The target is a GIY-YIG endonuclease from Caudoviricetes, possibly a single domain of it: MSLGPTQAHERIDELGLLDASRNPGTYALQVAAPDGVEAVQRQYLTAKGHPLDDGMAERLAACDTVLYVGRSGDVYDRIMDHVDGEVRRASLLEAFDPVDVRGVWPDDDNTDVAERRRAQALAGPATAVWSDGTVF

The starting binder is a 113-residue nanobody: DVQLQASGGGSVQAGGSLRLSCVASQNLSRFNVVGWYRQVPGSQRERVALIVIDPIPYAGSVEGRFTISRDNAKNSIYLQMNNLKPEDSAVYYCRAGDGDTYWGQGTQVTVSS

Computed backbone of the complex, before any changes:
């Protein structure tokens, strides 16, 4: 169920972005979150050793889709870090497995501002977006 | 079952080069993923270089000093390490597979200042 390097590579290829993703930009991964606030909190606490903010946990639990948005100087390589399966994951991905590559934006800058704008643009009533410790 | 045998480690002065090799006991070409990882005792394992499916577009890693390659005809995976630094000292492990993952036994690299 967890996305691996082969599947992530193939998904980026399906998007037509293998070459373009070797540049700076932003990206979005879909992550698996359990149903219910209590399950979200339990899973996060188990992985991270401290609780998630209650409002964030409620948001993550309420949405059909949960995305992780990040940025890098080499987006392809950064996605491979996240989906490697044999090295330790970071941030939200320690708690919730990546399951799809939902987008790559090589025209976005590799900055906190661009990442935040991308996260805000993807967020919606049914879509929660994690970016740099904030949930939109 | 696939067995991977890593070799080519050793001691070298900073600025030097080493070439690591990893030989698979059977058909390496069946694996989409090959890679090299390193670990210092007491620390987390870290990815050094990875090839997924096609060795092109990925040819370099670690500040551009290391290059992974594979030769399916020889069932071998290589890591060319240039301009070595003391912080590169570690046990290096080769990997083949994704999901069903196979590991070499490790080869020690020691870089002295």
């Amino acid at each position: 169920m967890s996305l691996g390097p082969t599947q992530a590579h193939e998904r980026i290829d399906e998007l037509g972005l293998l070459d373009a993703s070797r540049n700076p930009g932003t990206y979005a991964l879909q992550v698996a979150a359990p149903d219910g606030v209590e399950a979200v909190q339990r899973q996060y606490l188990t992985a991270k050793g401290h609780p998630l903010d209650d409002g964030m946990a409620e948001r993550l639990a309420a949405c059909d889709t949960v995305l992780y948005v990040g940025r890098s100087g080499d987006v392809y390589d950064r996605i491979m870090d996240h989906v490697d399966g044999e090295v330790r994951r970071a941030s939200l991905l320690e708690a919730f497995d990546p399951v799809d590559v939902r987008g790559v934006w090589p025209d976005d800058d590799n900055t906190d501002v661009a990442e935040r704008r991308r996260a805000q643009a993807l967020a919606g009533p049914a879509t929660a977006v994690w970016s740099d410790g904030t949930v939109f | 079952d696939v067995q991977l045998q890593a070799s080519g480690g050793g001691s070298v002065q900073a600025g030097g080069s080493l070439r690591l090799s990893c030989v698979a006991s059977q058909n390496l070409s069946r694996f989409n993923v090959v890679g090299w990882y390193r670990q210092v005792p007491g620390s987390q394992r870290e990815r050094v270089a990875l090839i997924v499916i096609d060795p092109i577009p990925y040819a370099g890693s670690v500040e551009g000093r290391f290059t992974i390659s594979r030769d399916n005809a020889k069932n071998s995976i290589y890591l060319q390490m240039n301009n070595l630094k003391p912080e590169d000292s570690a046990v290096y492990y080769c990997r083949a597979g994704d999901g069903d993952t196979y590991w070499g036994q490790g080869t020690q690299v020691t870089v002295s200042s």

The site spans helical target residues, including P5, T6, H9 and R22, and an acidic stretch running from D77 and D81 into a loop at D84 and E86. The binder's CDR loops meet the first group, while its R45, R47 and R95 form salt bridges with the second. Numbering is sequential along each chain and follows no antibody scheme.

All structures here are model-generated, and their effects on binding are predicted, not measured. Each variant is built from and compared with the reference, the best design so far.

## Position 52

What does V52K do in the binder's CDR2?

Result: Predicted affinity decreases sharply. V52 rests against target P5 and H9, whereas the lysine variant has no reliable bound pose. A long, charged side chain probably suits this compact contact poorly.

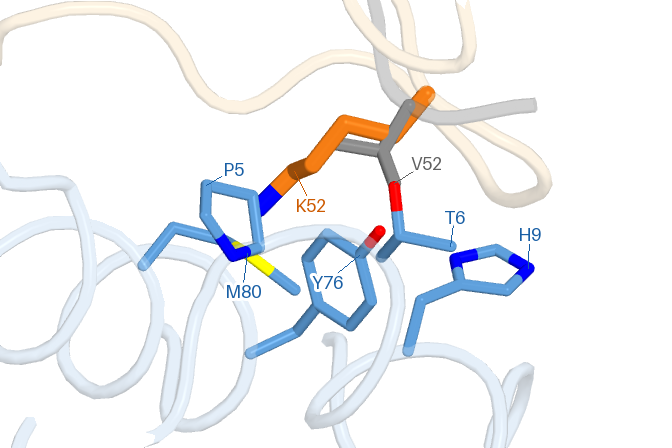
V52K laid onto the reference pose near target P5, H9 and M80, with the old side chain gray, the new one orange and target residues blue. These views use one predicted model apiece and draw its polar contacts as dashes; a bond that most other predictions lack is treated as absent in the text.

## Positions 52, 58 and 98

How does the binder fare with V52A, Y58P and D98R together?

Result: The combination is expected to reduce affinity greatly, and its placement is uncertain. Alanine offers target P5 and H9 less surface than valine, and arginine replaces an acid that hydrogen-bonds to target T6. Y58 only grazes the target, but proline could distort CDR2. No single change can be blamed.

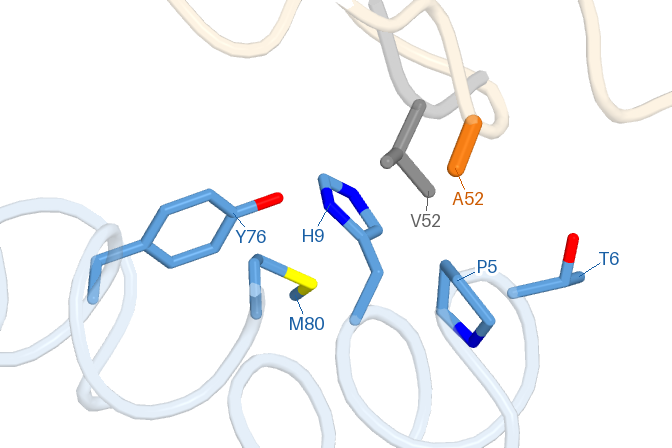
V52A beside target P5, T6, H9, Y76 and M80.

## Position 50

What follows from L50P at the start of CDR2?

Result: There is a large decrease in predicted affinity. L50 makes only light contact with target P5 and M80, yet the variant finds no dependable pose. Proline lacks a backbone NH and may disturb the strand supporting the loop.

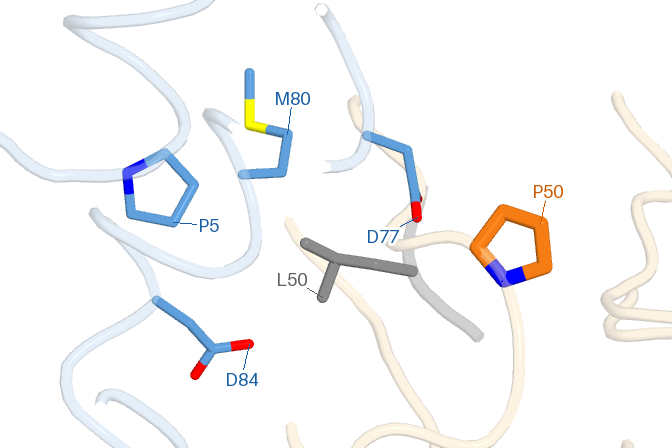
L50P near target P5, D77, M80 and D84.

## Position 95

What happens when R95K exchanges one positive side chain for another in CDR3?

Result: Predicted affinity decreases. Lysine keeps the salt bridge to target D84 and touches E86, but loses arginine's hydrogen bond to the D84 backbone. Binder R47 also loses its bridge to D84, and T101 its hydrogen bond to E86. Arginine's broad, branched tip seems to organize this region better.

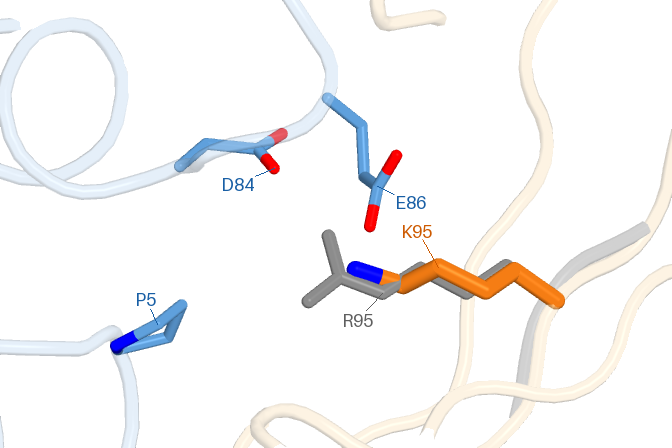
R95K with target P5, D84 and E86.

## Position 98

How does D98Y in CDR3 affect binding?

Result: This change is expected to reduce affinity substantially. D98 lies against target P5 and hydrogen-bonds to both the side chain and backbone of T6. Tyrosine yields no trustworthy pose, plausibly because a bulky ring cannot reproduce the carboxylate's bonds.

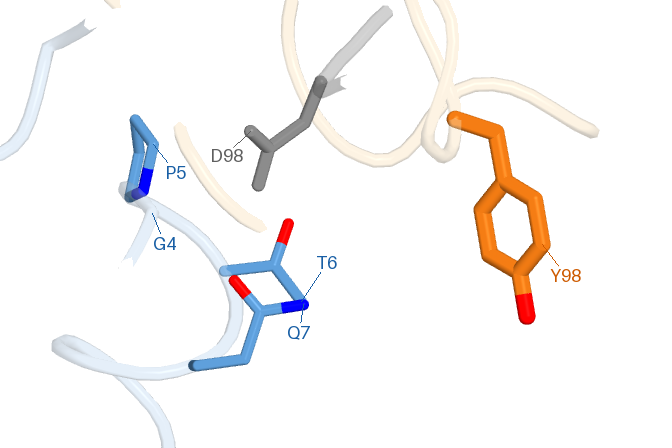
D98Y laid onto the reference pose beside target G4, P5, T6 and Q7.

## Position 58

What is the effect of removing a CDR2 hydroxyl with Y58F?

Result: Predicted affinity is essentially unchanged. Tyrosine brushes target R22 and D77, while phenylalanine settles against R22. The hydroxyl appears dispensable, but the starting design remains the reference.

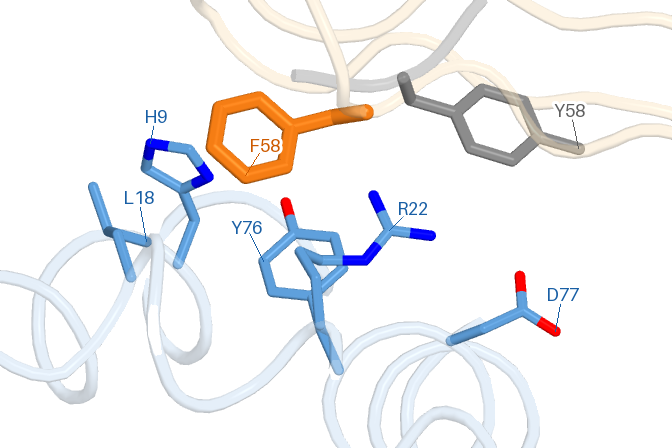
Y58F near target R22, Y76 and D77.

## Positions 32, 53 and 58

What do N32S, I53R and Y58D do in combination?

Result: A steep decrease in affinity is predicted, with no convincing pose. In the reference, N32 touches target T6 and I53 touches H9. Serine shortens the former and arginine adds charge to the latter, while aspartate could bring a like charge toward target D77. Their separate effects are unknown.

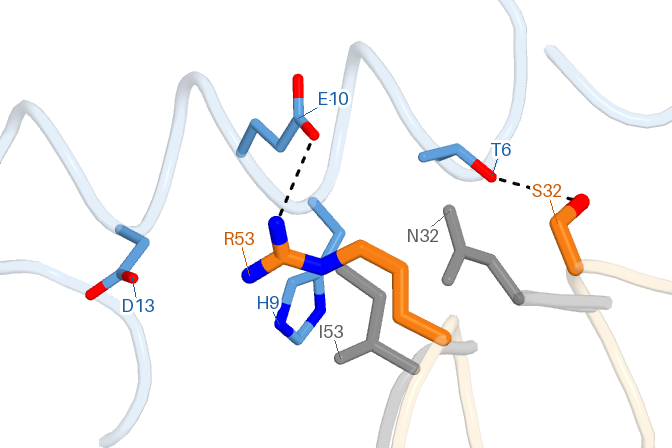
I53R and N32S with target T6, H9, E10 and D13.

## Position 98

What if D98G removes this CDR3 side chain?

Result: Predicted affinity decreases markedly, and the binder cannot be placed with confidence. Glycine has no carboxylate to offer target T6 and may loosen the loop. This suggests that bulk alone does not explain the earlier tyrosine result.

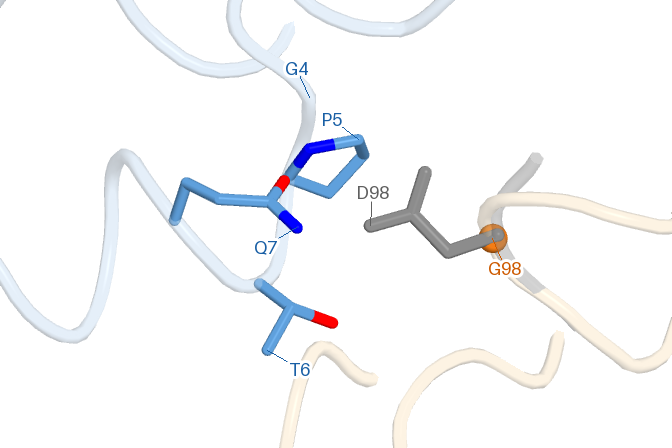
D98G laid onto the reference pose near target G4, P5, T6 and Q7.

## Positions 50, 52 and 53

How does CDR2 respond to L50Y, V52Y and I53V?

Result: These changes are expected to reduce affinity severely. The original aliphatic residues face target P5, H9 and M80, and the variant has no well-defined pose. The added rings may crowd this surface, while valine offers H9 less than isoleucine, but none is tested alone.

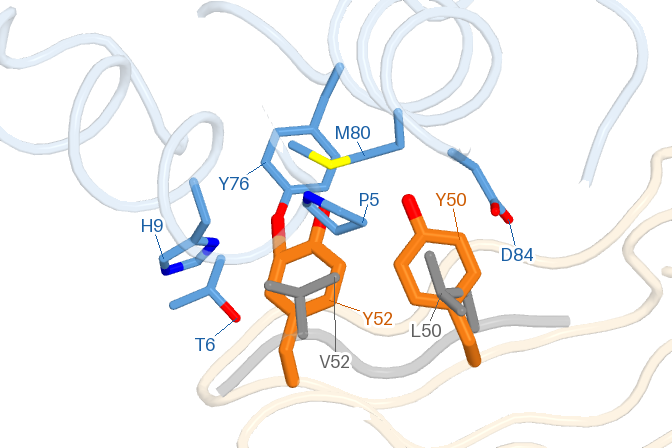
V52Y and L50Y near target P5, H9, M80 and D84.

## Positions 53, 98 and 101

What comes of combining I53P, D98T and T101Q?

Result: Predicted affinity decreases by a wide margin, and no reliable pose emerges. I53 normally meets target H9, D98 bonds to T6, and T101 bonds to E86. Altering all these anchors together leaves the cause open, though losing the acid at 98 fits the earlier results.

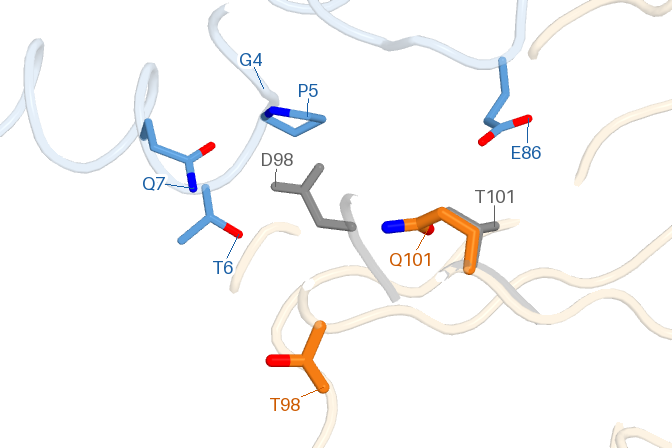
D98T and T101Q laid onto the reference pose near target P5, T6 and E86.

## Positions 52, 58 and 101

How do V52Y, Y58E and T101N compare with the reference?

Result: The set is expected to reduce affinity considerably, and its pose is unresolved. Tyrosine enlarges the residue facing target P5 and H9, glutamate adds charge near R22 and D77, and asparagine alters a hydrogen-bond partner of E86. Any of these could contribute.

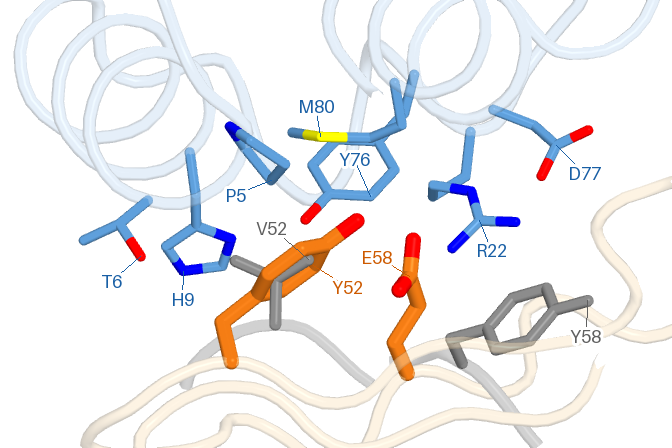
V52Y and Y58E with target P5, H9, R22 and D77.

## Position 101

What does T101R do opposite target E86?

Result: A large decrease in affinity is predicted. Arginine replaces threonine's hydrogen bond to E86 with a salt bridge and also bonds to the backbone of target G85. These contacts look favorable and do not explain the outcome.

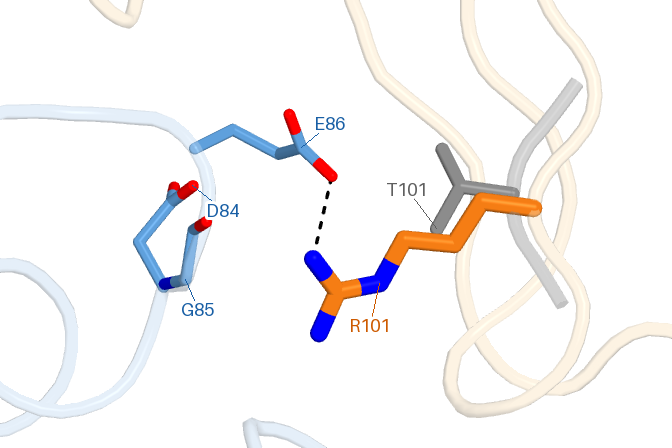
T101R beside target D84, G85 and E86.

## Position 98

What happens when D98E lengthens the side chain by one carbon?

Result: Predicted affinity increases greatly. Glutamate keeps the contact with target P5 and the hydrogen bonds to T6, and now also lies snugly against T6. Binder N32 gains a hydrogen bond to T6 too. The extra reach probably seats the carboxylate better near the start of this helix, where exposed backbone NH groups tend to favor acids. D98E is carried forward in the new reference.

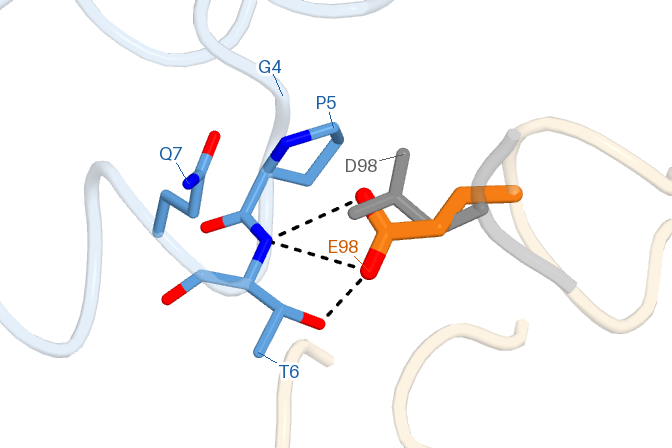
D98E with target G4, P5, T6 and Q7.

## Positions 55, 56 and 57

How does rewriting CDR2 with P55E, I56P and P57I turn out?

Result: The trio is expected to enhance affinity. In the reference, neither proline has a steady contact, while I56 touches target H9, L18, D19, R22 and Y76. Afterward, E55 meets H9 and Y76 and forms a salt bridge with R22, despite lying near the like-charged D19. The P56 backbone bonds to R22, and I57 nestles against Y76, D77 and M80.

Elsewhere, binder R47 loses its bond to the D77 backbone and its bridge to D84, and L50 leaves M80. The loop's new contacts apparently outweigh these losses, though credit cannot be divided among the changes. All three join D98E in the reference.

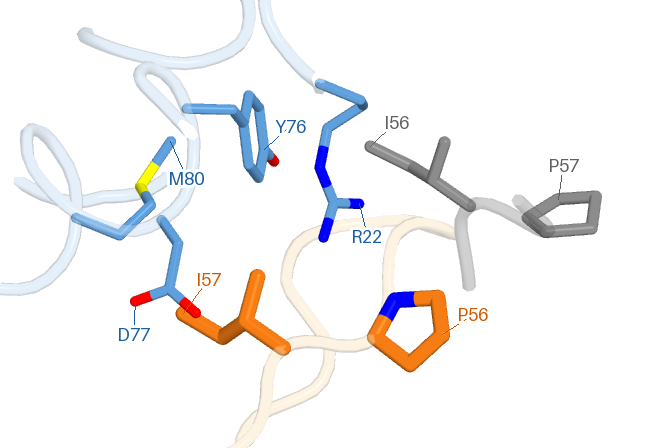
I56P and P57I near target R22, Y76, D77 and M80, with the old binder laid onto the new pose.

## Position 101

What does T101K do in this background?

Result: Predicted affinity decreases. Lysine trades threonine's hydrogen bond for a salt bridge to target E86. Binder Y37 shifts its packing from D84 and V87 to E86, and R45 loses its bond to the E86 backbone. Taken with T101R, this suggests that a long cation fits less well here than a small hydroxyl-bearing residue.

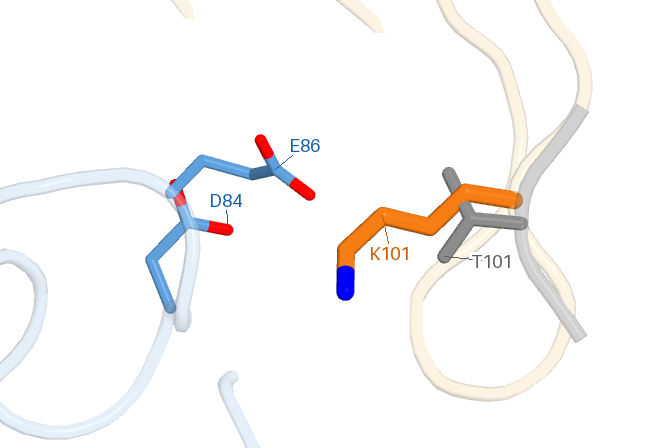
T101K with target D84 and E86.

## Positions 32, 53 and 98

What is the joint effect of N32P, I53Y and E98D?

Result: Together they are expected to reduce affinity. P32 still touches target T6, and Y53 extends beyond H9 to T6 and E10, hydrogen-bonding to E10. D98 keeps the bonds to T6, but its packing moves from P5 and T6 to G4 and P5. Binder E55 loses contact with H9, and R95 its bond to the D84 backbone. Reversing D98E is a plausible cause, though it is not isolated here.

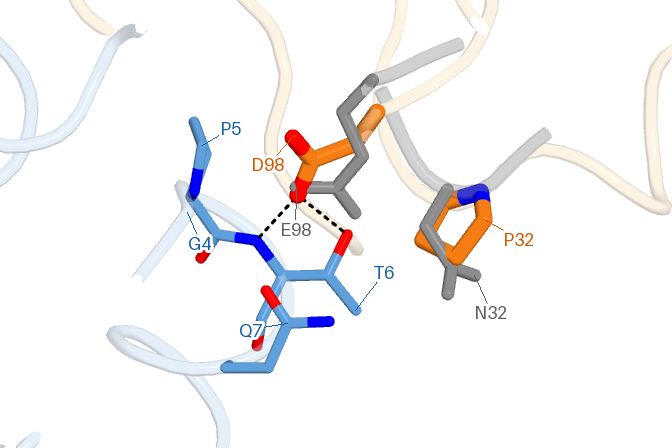
E98D and N32P beside target G4, P5, T6 and Q7.

## Position 33

How does V33Q in CDR1 affect the interface?

Result: Predicted affinity decreases strongly. Both side chains touch target P5, but with glutamine, binder R45 and T101 lose hydrogen bonds to E86, and R95 loses its bond to the D84 backbone. The longer, polar residue may nudge the binder out of alignment with that loop.

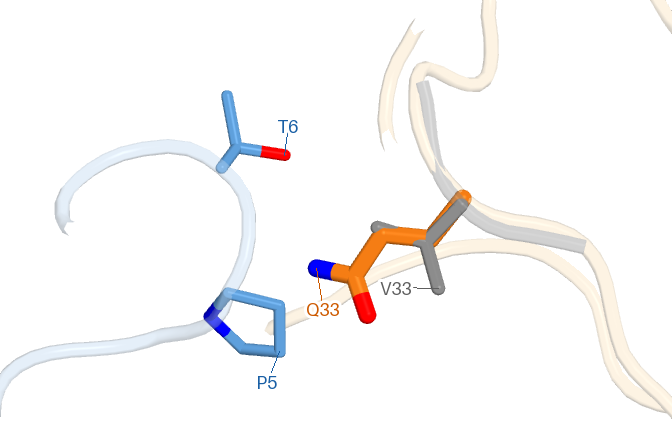
V33Q near target P5 and T6.

## What this target wants

The best design carries P55E, I56P, P57I and D98E. Its predicted affinity is far above that of the start, and its interface is modelled with confidence.

Its sequence is: DVQLQASGGGSVQAGGSLRLSCVASQNLSRFNVVGWYRQVPGSQRERVALIVIDEPIYAGSVEGRFTISRDNAKNSIYLQMNNLKPEDSAVYYCRAGEGDTYWGQGTQVTVSS

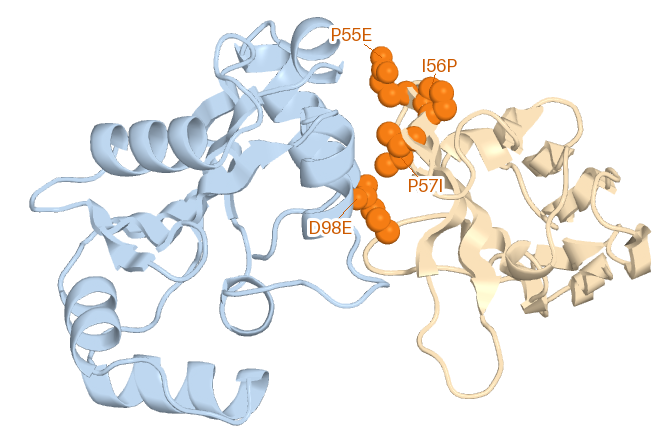
The final complex, with the target pale blue, the binder pale orange and side chains that differ from the start as orange spheres.

Around target P5, T6 and H9, the predictions favor an acid at binder position 98, with glutamate ahead of aspartate, and compact hydrophobic valines at 33 and 52, alongside I53. In CDR2 they favor E55, P56 and I57 as a set, giving target R22 a charged partner and a backbone bond, and Y76 and M80 a nonpolar neighbor. Position 58 accepts tyrosine or phenylalanine.

On the acidic side, the favored design keeps arginines at 45, 47 and 95, facing target E86, D77 and D84 respectively. Aromatic Y37 and W103 cover the target loop, and a small T101 hydrogen-bonds to E86.

The predictions argue against removing the acid at 98, proline at 50, glutamine at 33, lysine at 52 or 95, and long positive side chains at 101. Even beside an acidic target residue, an added salt bridge need not improve predicted affinity.